The starting design is a helical minibinder of 65 residues, set against a putative surface protein with fasciclin (FAS1) repeats from Jannaschia. All structures and outcomes here are computed, and none has been measured by experiment.

Target sequence: MTLKALGAELCLATPTSAASLAELVRADARLSLLAAALDAAGLTGTIAQEGRFTVYAPTDDAFAALRPGLFEALLAAENRAQLTELLRYHLDDRVLTTRDLPNRVIRVQTLLDKSRICLERRGDGMVVIDANGGMAQVTEADIRADNGVLHVIDRVLVPGGIPVCEDLAD

Starting design: SNIFRAFIVMYYRAFDLFKERGETEEIERELWKEMYEKFKDEFSEEKLRKLFDQAMKSVKKILNQ

Folding the sequences together gives this model.
């Protein structure tokens, strides 16, 4: 009886449980602007390929908090370099879950060369701190894809120098 | 280089200034001088001018819709 039920589950062959990060971003109604930005910058393929990635995904509301017209301006072809720099700052070529975080603030690299963010565990969740001291709350963490993990954040991370992480103790 | 950060600083400053005072040649010249002094140690003048022009084009496009 139970073996046939397990066989039936294996035979469902549903594609939804093995989605890539690219597919997860495209399918999430909260992340429509991020999906458009990734397409415009030509970075959707980067998070569609096999590998180990982390995406810190600003919501549409997070993009709306930018100055009026700025997001639309970044989609223009002449501004692609600026958009690419921003988006690479939200990507990491490692899988970083909340369980992977130590009980201290850590500084990690992004796909933007010579850039860093700080990650801080906050109870069962985490906070992302950008190079300018901007603090993004992770509103939904550890969303699993077949090629990594997605963390939904409530603020756009702004690239800059290297943030000071070790002085963030409460 | 932090071209995104410089771009948004220039975009935000231009957006406020043009909305309040208009898009005259004099105001854009004043803004260029302000941005040059702010970023001259991070970018060559040529690279900064290109980025500045991109930001000005972007702001003018949005404000004139």
């Amino acid at each position: 009886m139970t073996l046939k039920a397990l066989g039936a589950e294996l035979c469902l062959a549903t594609p939804t449980s093995a989605a890539s990060l690219a597919e997860l971003v495209r399918a999430d109604a909260r992340l429509s602007l991020l999906a458009a930005a990734l397409d415009a910058a030509g970075l959707t393929g980067t998070i569609a390929q096999e590998g180990r990635f982390t995406v810190y995904a600003p919501t549409d509301d997070a993009f709306a908090a930018l100055r009026p017209g700025l997001f639309e301006a970044l989609l223009a072809a002449e501004n692609r370099a600026q958009l690419t720099e921003l988006l690479r700052y939200h990507l990491d070529d490692r899988v970083l879950t909340t369980r992977d975080l130590p009980n201290r603030v850590i500084r990690v690299q992004t796909l933007l060369d010579k850039s860093r963010i700080c990650l801080e565990r906050r109870g069962d969740g985490m906070v992302v701190i950008d190079a300018n001291g901007g603090m993004a709350q992770v509103t939904e963490a550890d969303i699993r894809a077949d090629n990594g993990v997605l963390h939904v954040i409530d603020r756009v991370l702004v690239p800059g120098g290297i943030p000071v992480c070790e002085d963030l103790a409460d | 280089s932090n071209i995104f950060r410089a771009f948004i600083v220039m975009y935000y400053r231009a957006f406020d200034l043009f909305k309040e005072r208009g898009e005259t040649e004099e105001i854009e010249r004043e803004l260029w001088k302000e941005m040059y002094e702010k970023f001259k140690d991070e970018f060559s003048e040529e690279k900064l001018r290109k980025l500045f022009d991109q930001a000005m084009k972007s702001v003018k496009k949005i404000l004139n819709q």

The binder meets the target with its first and third helices. On the first, F4 and F7 lie against a largely nonpolar patch that includes the target's L70, L74, L86 and V158, while Y11, Y12, F15 and D16 follow the target's stretch from R67 to L70. On the third, L51 rests on the target's Q82, and Q54, K57 and S58 make polar contacts around its E78 and N79. Throughout, residues numbered above 65 belong to the target, and all changes are in the binder.

## I3V + F15Y

I3 lies against the target's A81 and Q82, and F15 against P68. With both changed, the binder is predicted to underperform the starting design. Valine no longer reaches A81, tyrosine adds contact with R67, and the binder's R5 loses its hydrogen bond to N132. The shorter side chain at position 3 may be responsible, although the changes are not separated.

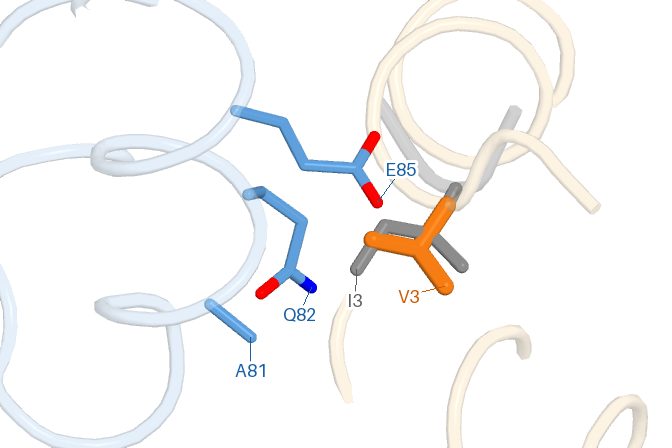
I3V beside the target's A81, Q82 and E85, with the old side chain gray, the new one orange and target residues blue. In every panel, a dashed line is a polar contact in that particular model; the text follows the consensus of the predictions, so the two can differ.

## I3N + F7T

This variant replaces I3 again, along with F7, which contacts the target's L70, L74, N79 and Q82. Predicted binding is sharply reduced, and the binder cannot be placed reliably. Two smaller, more polar residues probably leave too little nonpolar surface to hold it.

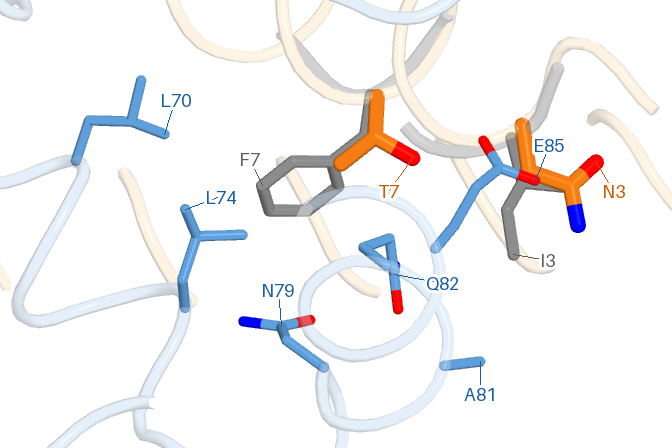
I3N + F7T laid onto the earlier pose, near the target's L70, L74, A81 and Q82.

## F4H + F15A

F4 nestles among the target's L74, Q82, E85, L86, V158 and P159, while F15 covers P68. The modelled interaction is strongly disfavoured, and no dependable pose emerges. Histidine keeps a ring but brings polar nitrogens into hydrophobic surroundings, and the loss of the ring at position 15 may add to the cost.

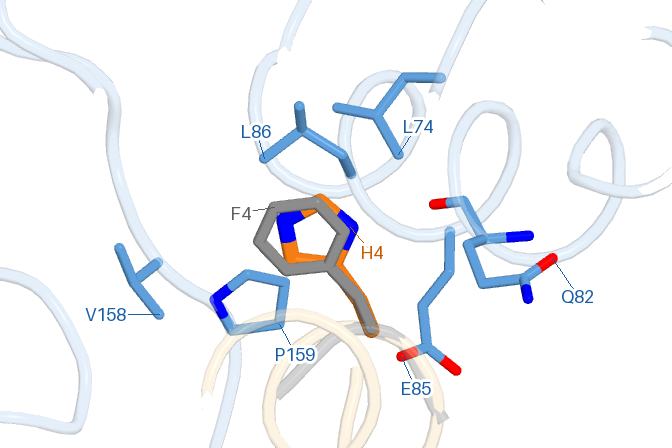
F4H laid onto the earlier pose, among the target's L74, L86, V158 and P159.

## Y12N + F15Y

Y12 leans on the target's R67 and L70, next to F15 on P68. The variant is expected to bind about as well as the starting design. Both new residues touch R67, giving up the contacts with L70 and P68, which suggests that this end of the helix tolerates some variation.

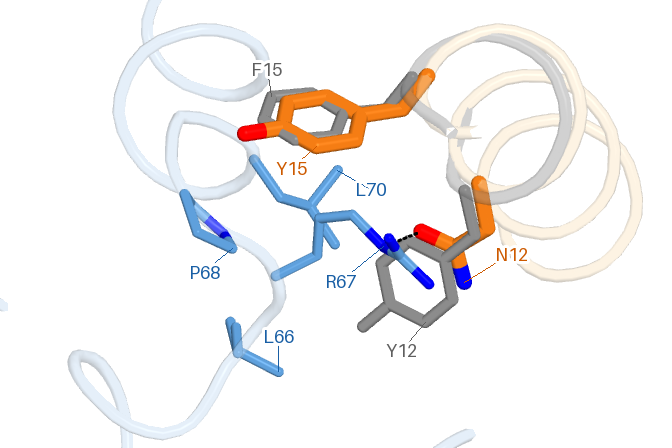
Y12N + F15Y beside the target's R67, P68 and L70.

## F4V + F7R

Both phenylalanines that flank the target's L74 are replaced. The prediction is a large loss of affinity, with the binder's position left uncertain. Valine is probably too short to fill the space of F4, and arginine brings charge to a leucine-lined surface. Either could suffice.

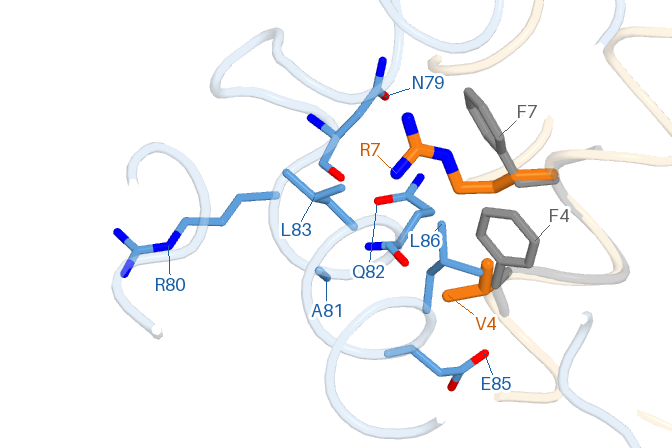
F4V + F7R laid onto the earlier pose, near the target's N79, Q82, E85 and L86.

## F15Y + K57Q

F15 sits on the target's P68, and K57 forms a salt bridge with E78. In the model, this variant binds about as well as the start. Tyrosine keeps the proline contact, while glutamine only grazes E78. The salt bridge seems to contribute little, as is common for charge pairs exposed to water.

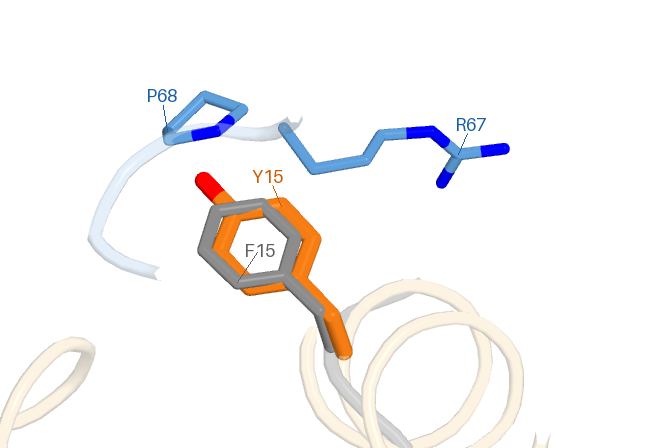
F15Y beside the target's R67 and P68.

## N2K + F7I

N2, in the loop before the first helix, merely brushes the target's E85 and G160, while F7 covers L70 and L74. The binder is predicted to fall far short of the starting design, and has no well-defined pose. Since N2 touched so little, F7I is the likelier cause: a branched side chain may not substitute for a broad, flat ring.

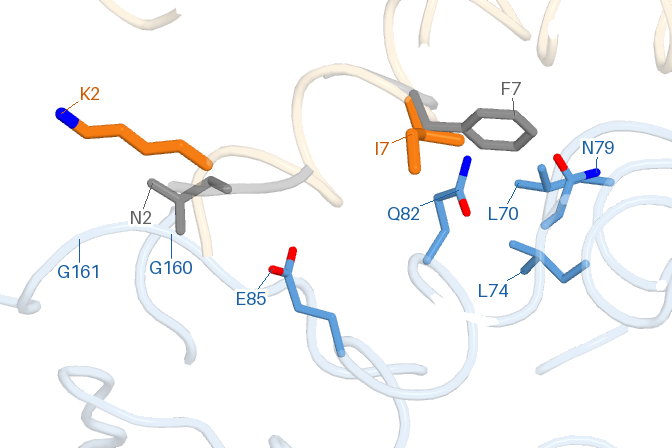
N2K + F7I laid onto the earlier pose, near the target's L70, L74, E85 and G160.

## N2F + R5Y

The lightly engaged N2 is changed together with R5, which hydrogen-bonds to the target's N132. The pair enhances predicted binding, and both changes are carried forward in the best design so far. F2 lies against E85, L112, S115 and G160, and Y5 against N132 and G160. The rings plausibly extend the buried surface, though their separate shares are unknown.

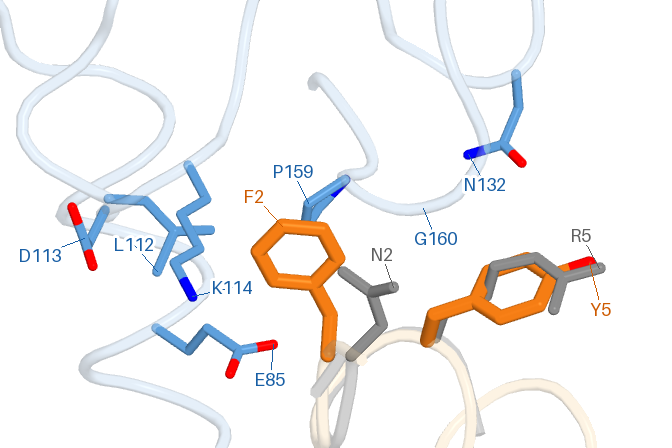
N2F + R5Y near the target's E85, L112, N132 and G160.

## F4R + I62R

Arginines replace F4, in its hydrophobic hollow, and I62, which rests on the target's G69. The computed interaction is heavily disfavoured relative to the best design so far, and the pose is unresolved. Burying a charge where F4 sat is the likely penalty, although I62R may contribute.

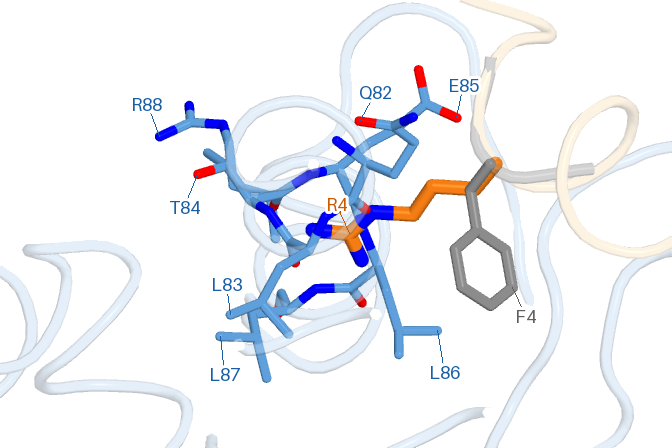
F4R laid onto the earlier pose, near the target's Q82, E85 and L86.

## F4Q + F15W

F4 reaches as far as the target's L74 and V158, and F15 now touches both R67 and P68. This variant is expected to bind much worse. Glutamine keeps the backbone hydrogen bond to E85 but misses L74 and V158, and the binder's K57 loses its salt bridge. Tryptophan retains the contacts of F15, so the poorly filled hollow is the more probable cause.

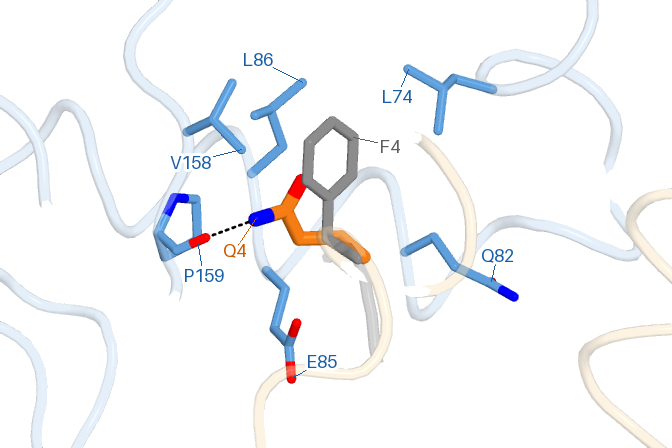
F4Q among the target's L74, Q82, E85, L86, V158 and P159.

## F2A + Y11D

F2 lies by the target's L112 and S115. Y11 rests on R67 and L70 and hydrogen-bonds to the backbone of P68 and L70. Predicted affinity drops steeply, and the binder adopts a different pose. Aspartate pairs with R67, while alanine scarcely reaches Q82. A new salt bridge apparently cannot compensate for removing both rings.

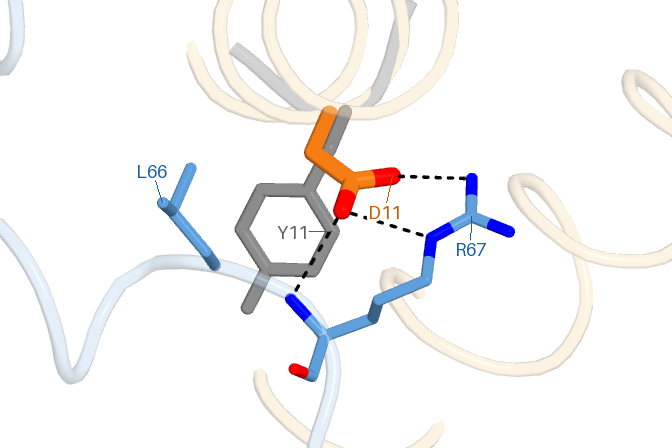
Y11D with the target's L66 and R67, the old binder laid onto the new pose.

## F2Y + Y11F

The same residues, F2 near the target's L112 and Y11 on L70, now gain and lose a hydroxyl, respectively. Modelled binding is about the same. Y2 adds hydrogen bonds to the backbone of D113, K114 and S115, whereas F11 keeps only its packing on L70, and F15 leaves P68. The rings may matter more than the hydroxyls, or a gain may offset a loss.

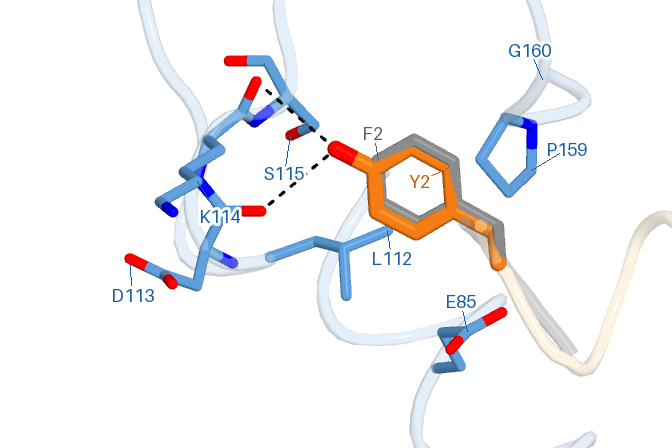
F2Y beside the target's E85, L112, D113, K114 and S115.

## F4K + Y12E

Charged residues replace F4, beside the target's L74 and L86, and Y12, on R67 and L70. The variant is predicted to trail the best design so far by a wide margin. Lysine touches only Q82 and E85, and the binder's F2 and I3 also lose contacts. Glutamate preserves the contacts of Y12, which again points to the vacated hollow.

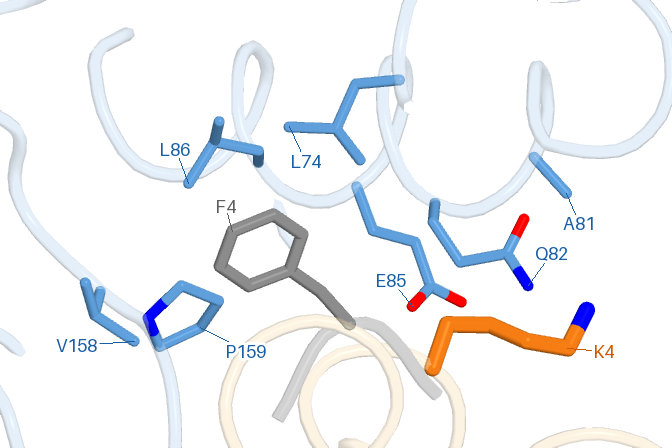
F4K near the target's L74, Q82, E85, L86 and V158.

## Y12N + I62Y

Y12 contacts the target's R67 and L70, and I62 touches only G69. These changes improve predicted binding, and both join F2 and Y5 in the best design so far. N12 keeps R67, Y62 spreads over P68 and G69, and F2 gains contact with G161. Since Y12N made little difference alongside F15Y, the tyrosine lying on the proline is the likelier source, though it is never tested alone.

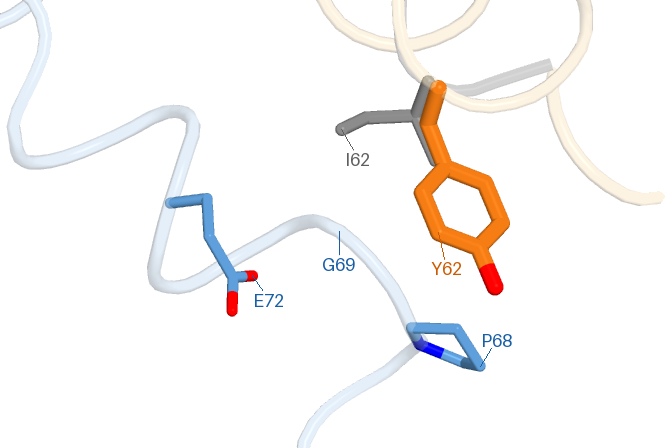
I62Y beside the target's P68, G69 and E72.

## F7Y + I8L

F7 covers the target's L70 and L74, and I8 now contacts L70 and V158. The computed interaction is essentially unaffected, and neither change is kept. Y7 retains the ring's contacts and adds a hydrogen bond to N79, while L8 keeps V158 but loses L70. Together with the earlier replacements, this suggests that position 7 needs an aromatic ring.

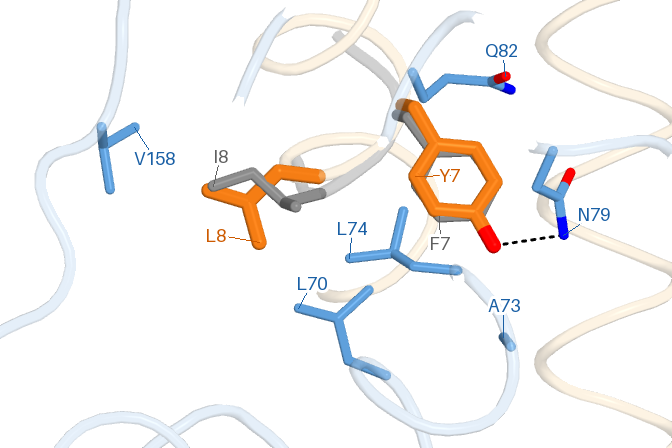
F7Y + I8L near the target's L70, L74, N79 and V158.

## F4R + L51F

F4, in the hollow by the target's L86, is changed along with L51, which packs against Q82. The binder is expected to bind far worse. Arginine contacts only E85, F51 hardly meets Q82, and F2 comes away from E85, L112 and S115. The result fits the other replacements of F4, so it says little about L51F itself.

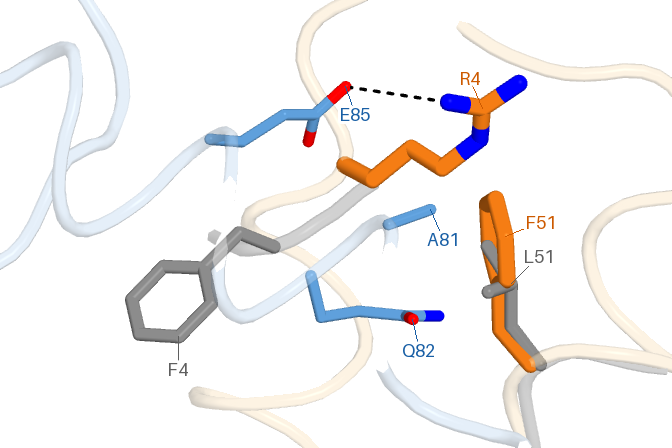
F4R + L51F by the target's A81, Q82 and E85, the old binder laid onto the new pose.

## F2Y + L51A

F2 spans the target's L112, S115, G160 and G161, and L51 lies on Q82. A large loss of affinity is predicted. Y2 makes the same backbone hydrogen bonds as before, but alanine all but loses Q82, I3 slips from A81 and Q82, and I8 leaves V158. Because F2Y was tolerated earlier, L51A is the main suspect, perhaps because the leucine also braces the first helix.

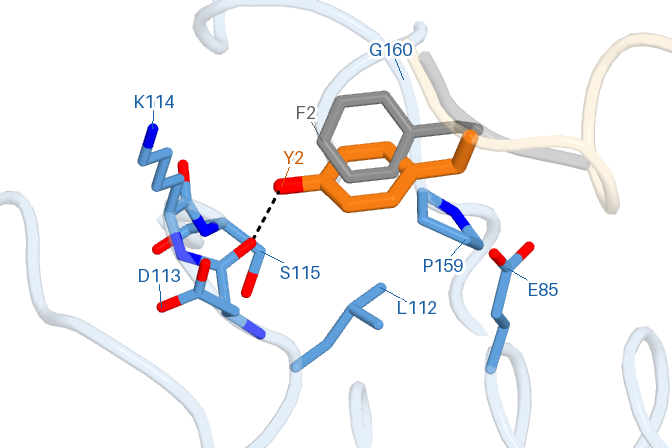
F2Y near the target's L112, D113, K114, S115 and G160.

## F2N + I3Y

F2, against the target's L112 and S115, reverts to asparagine, and I3, on A81 and Q82, becomes tyrosine. In the model, the variant binds much worse. N2 only skims E85 and G160, Y3 touches E85 in place of A81 and Q82, and I8 loses V158. Both changes give up packing, so both may contribute.

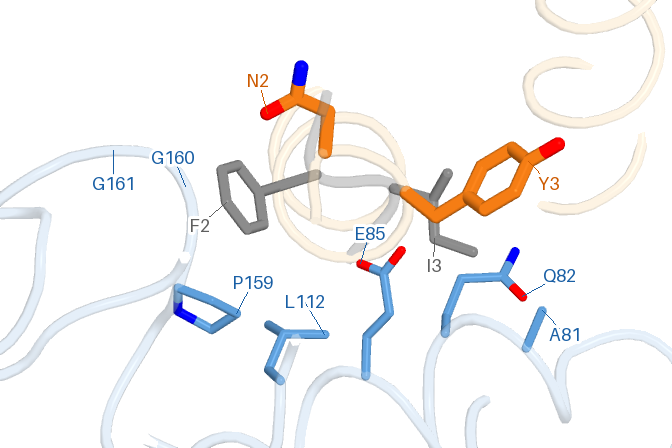
F2N + I3Y near the target's A81, Q82, E85, L112 and G160.

## F2H + F15Y

The rings changed are F2, beside the target's L112, and F15, on R67 and P68. The variant is predicted to underperform the best design so far. Histidine keeps E85, L112 and S115 and hydrogen-bonds to the backbone of D113 and G160, but no longer packs against G160 and G161. Tyrosine retains the contacts of F15, so the smaller, more polar ring at position 2 is the likelier cause.

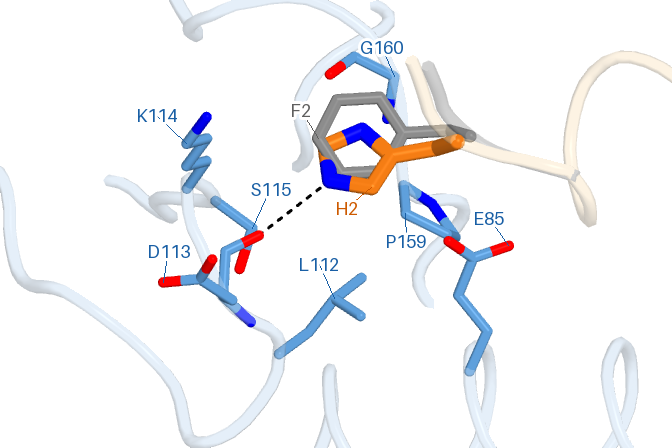
F2H beside the target's E85, L112, D113, S115 and G160.

## The resulting design

The best design overall carries N2F + R5Y + Y12N + I62Y. Its interface is modelled with confidence, and it is predicted to bind far better than the start.

Final design: SFIFYAFIVMYNRAFDLFKERGETEEIERELWKEMYEKFKDEFSEEKLRKLFDQAMKSVKKYLNQ

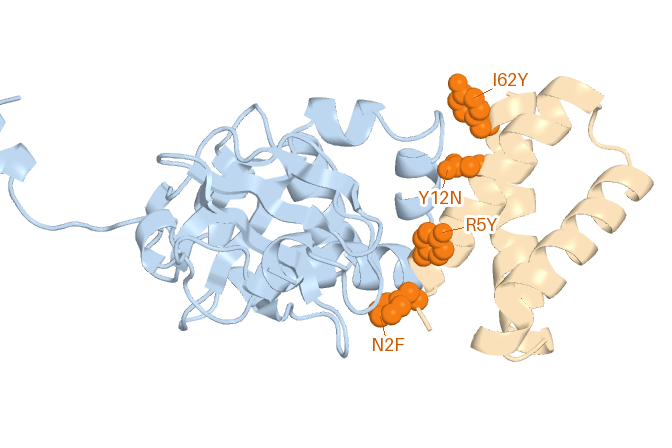
The final complex, with the target pale blue, the binder pale orange and the side chains that differ from the start as orange spheres.

The predictions favour an aromatic core on the first helix: phenylalanine at position 4, filling the hollow lined by the target's L74, L86, V158 and P159, and phenylalanine or tyrosine at position 7, over L70 and L74. They also favour keeping the binder's I3 and L51 against Q82, and a ring at position 11 on L70. At the edges, they prefer phenylalanine or tyrosine at position 2 by the target's L112, with tyrosines at position 5 by N132 and position 62 over P68 and G69. Positions 12, 15 and 57 appear more permissive.

Because changes come in pairs, these assignments remain inferences. The predictions weigh against small, polar or charged replacements for F4 and F7, against shortening L51, and against trading nonpolar packing for additional hydrogen bonds or salt bridges.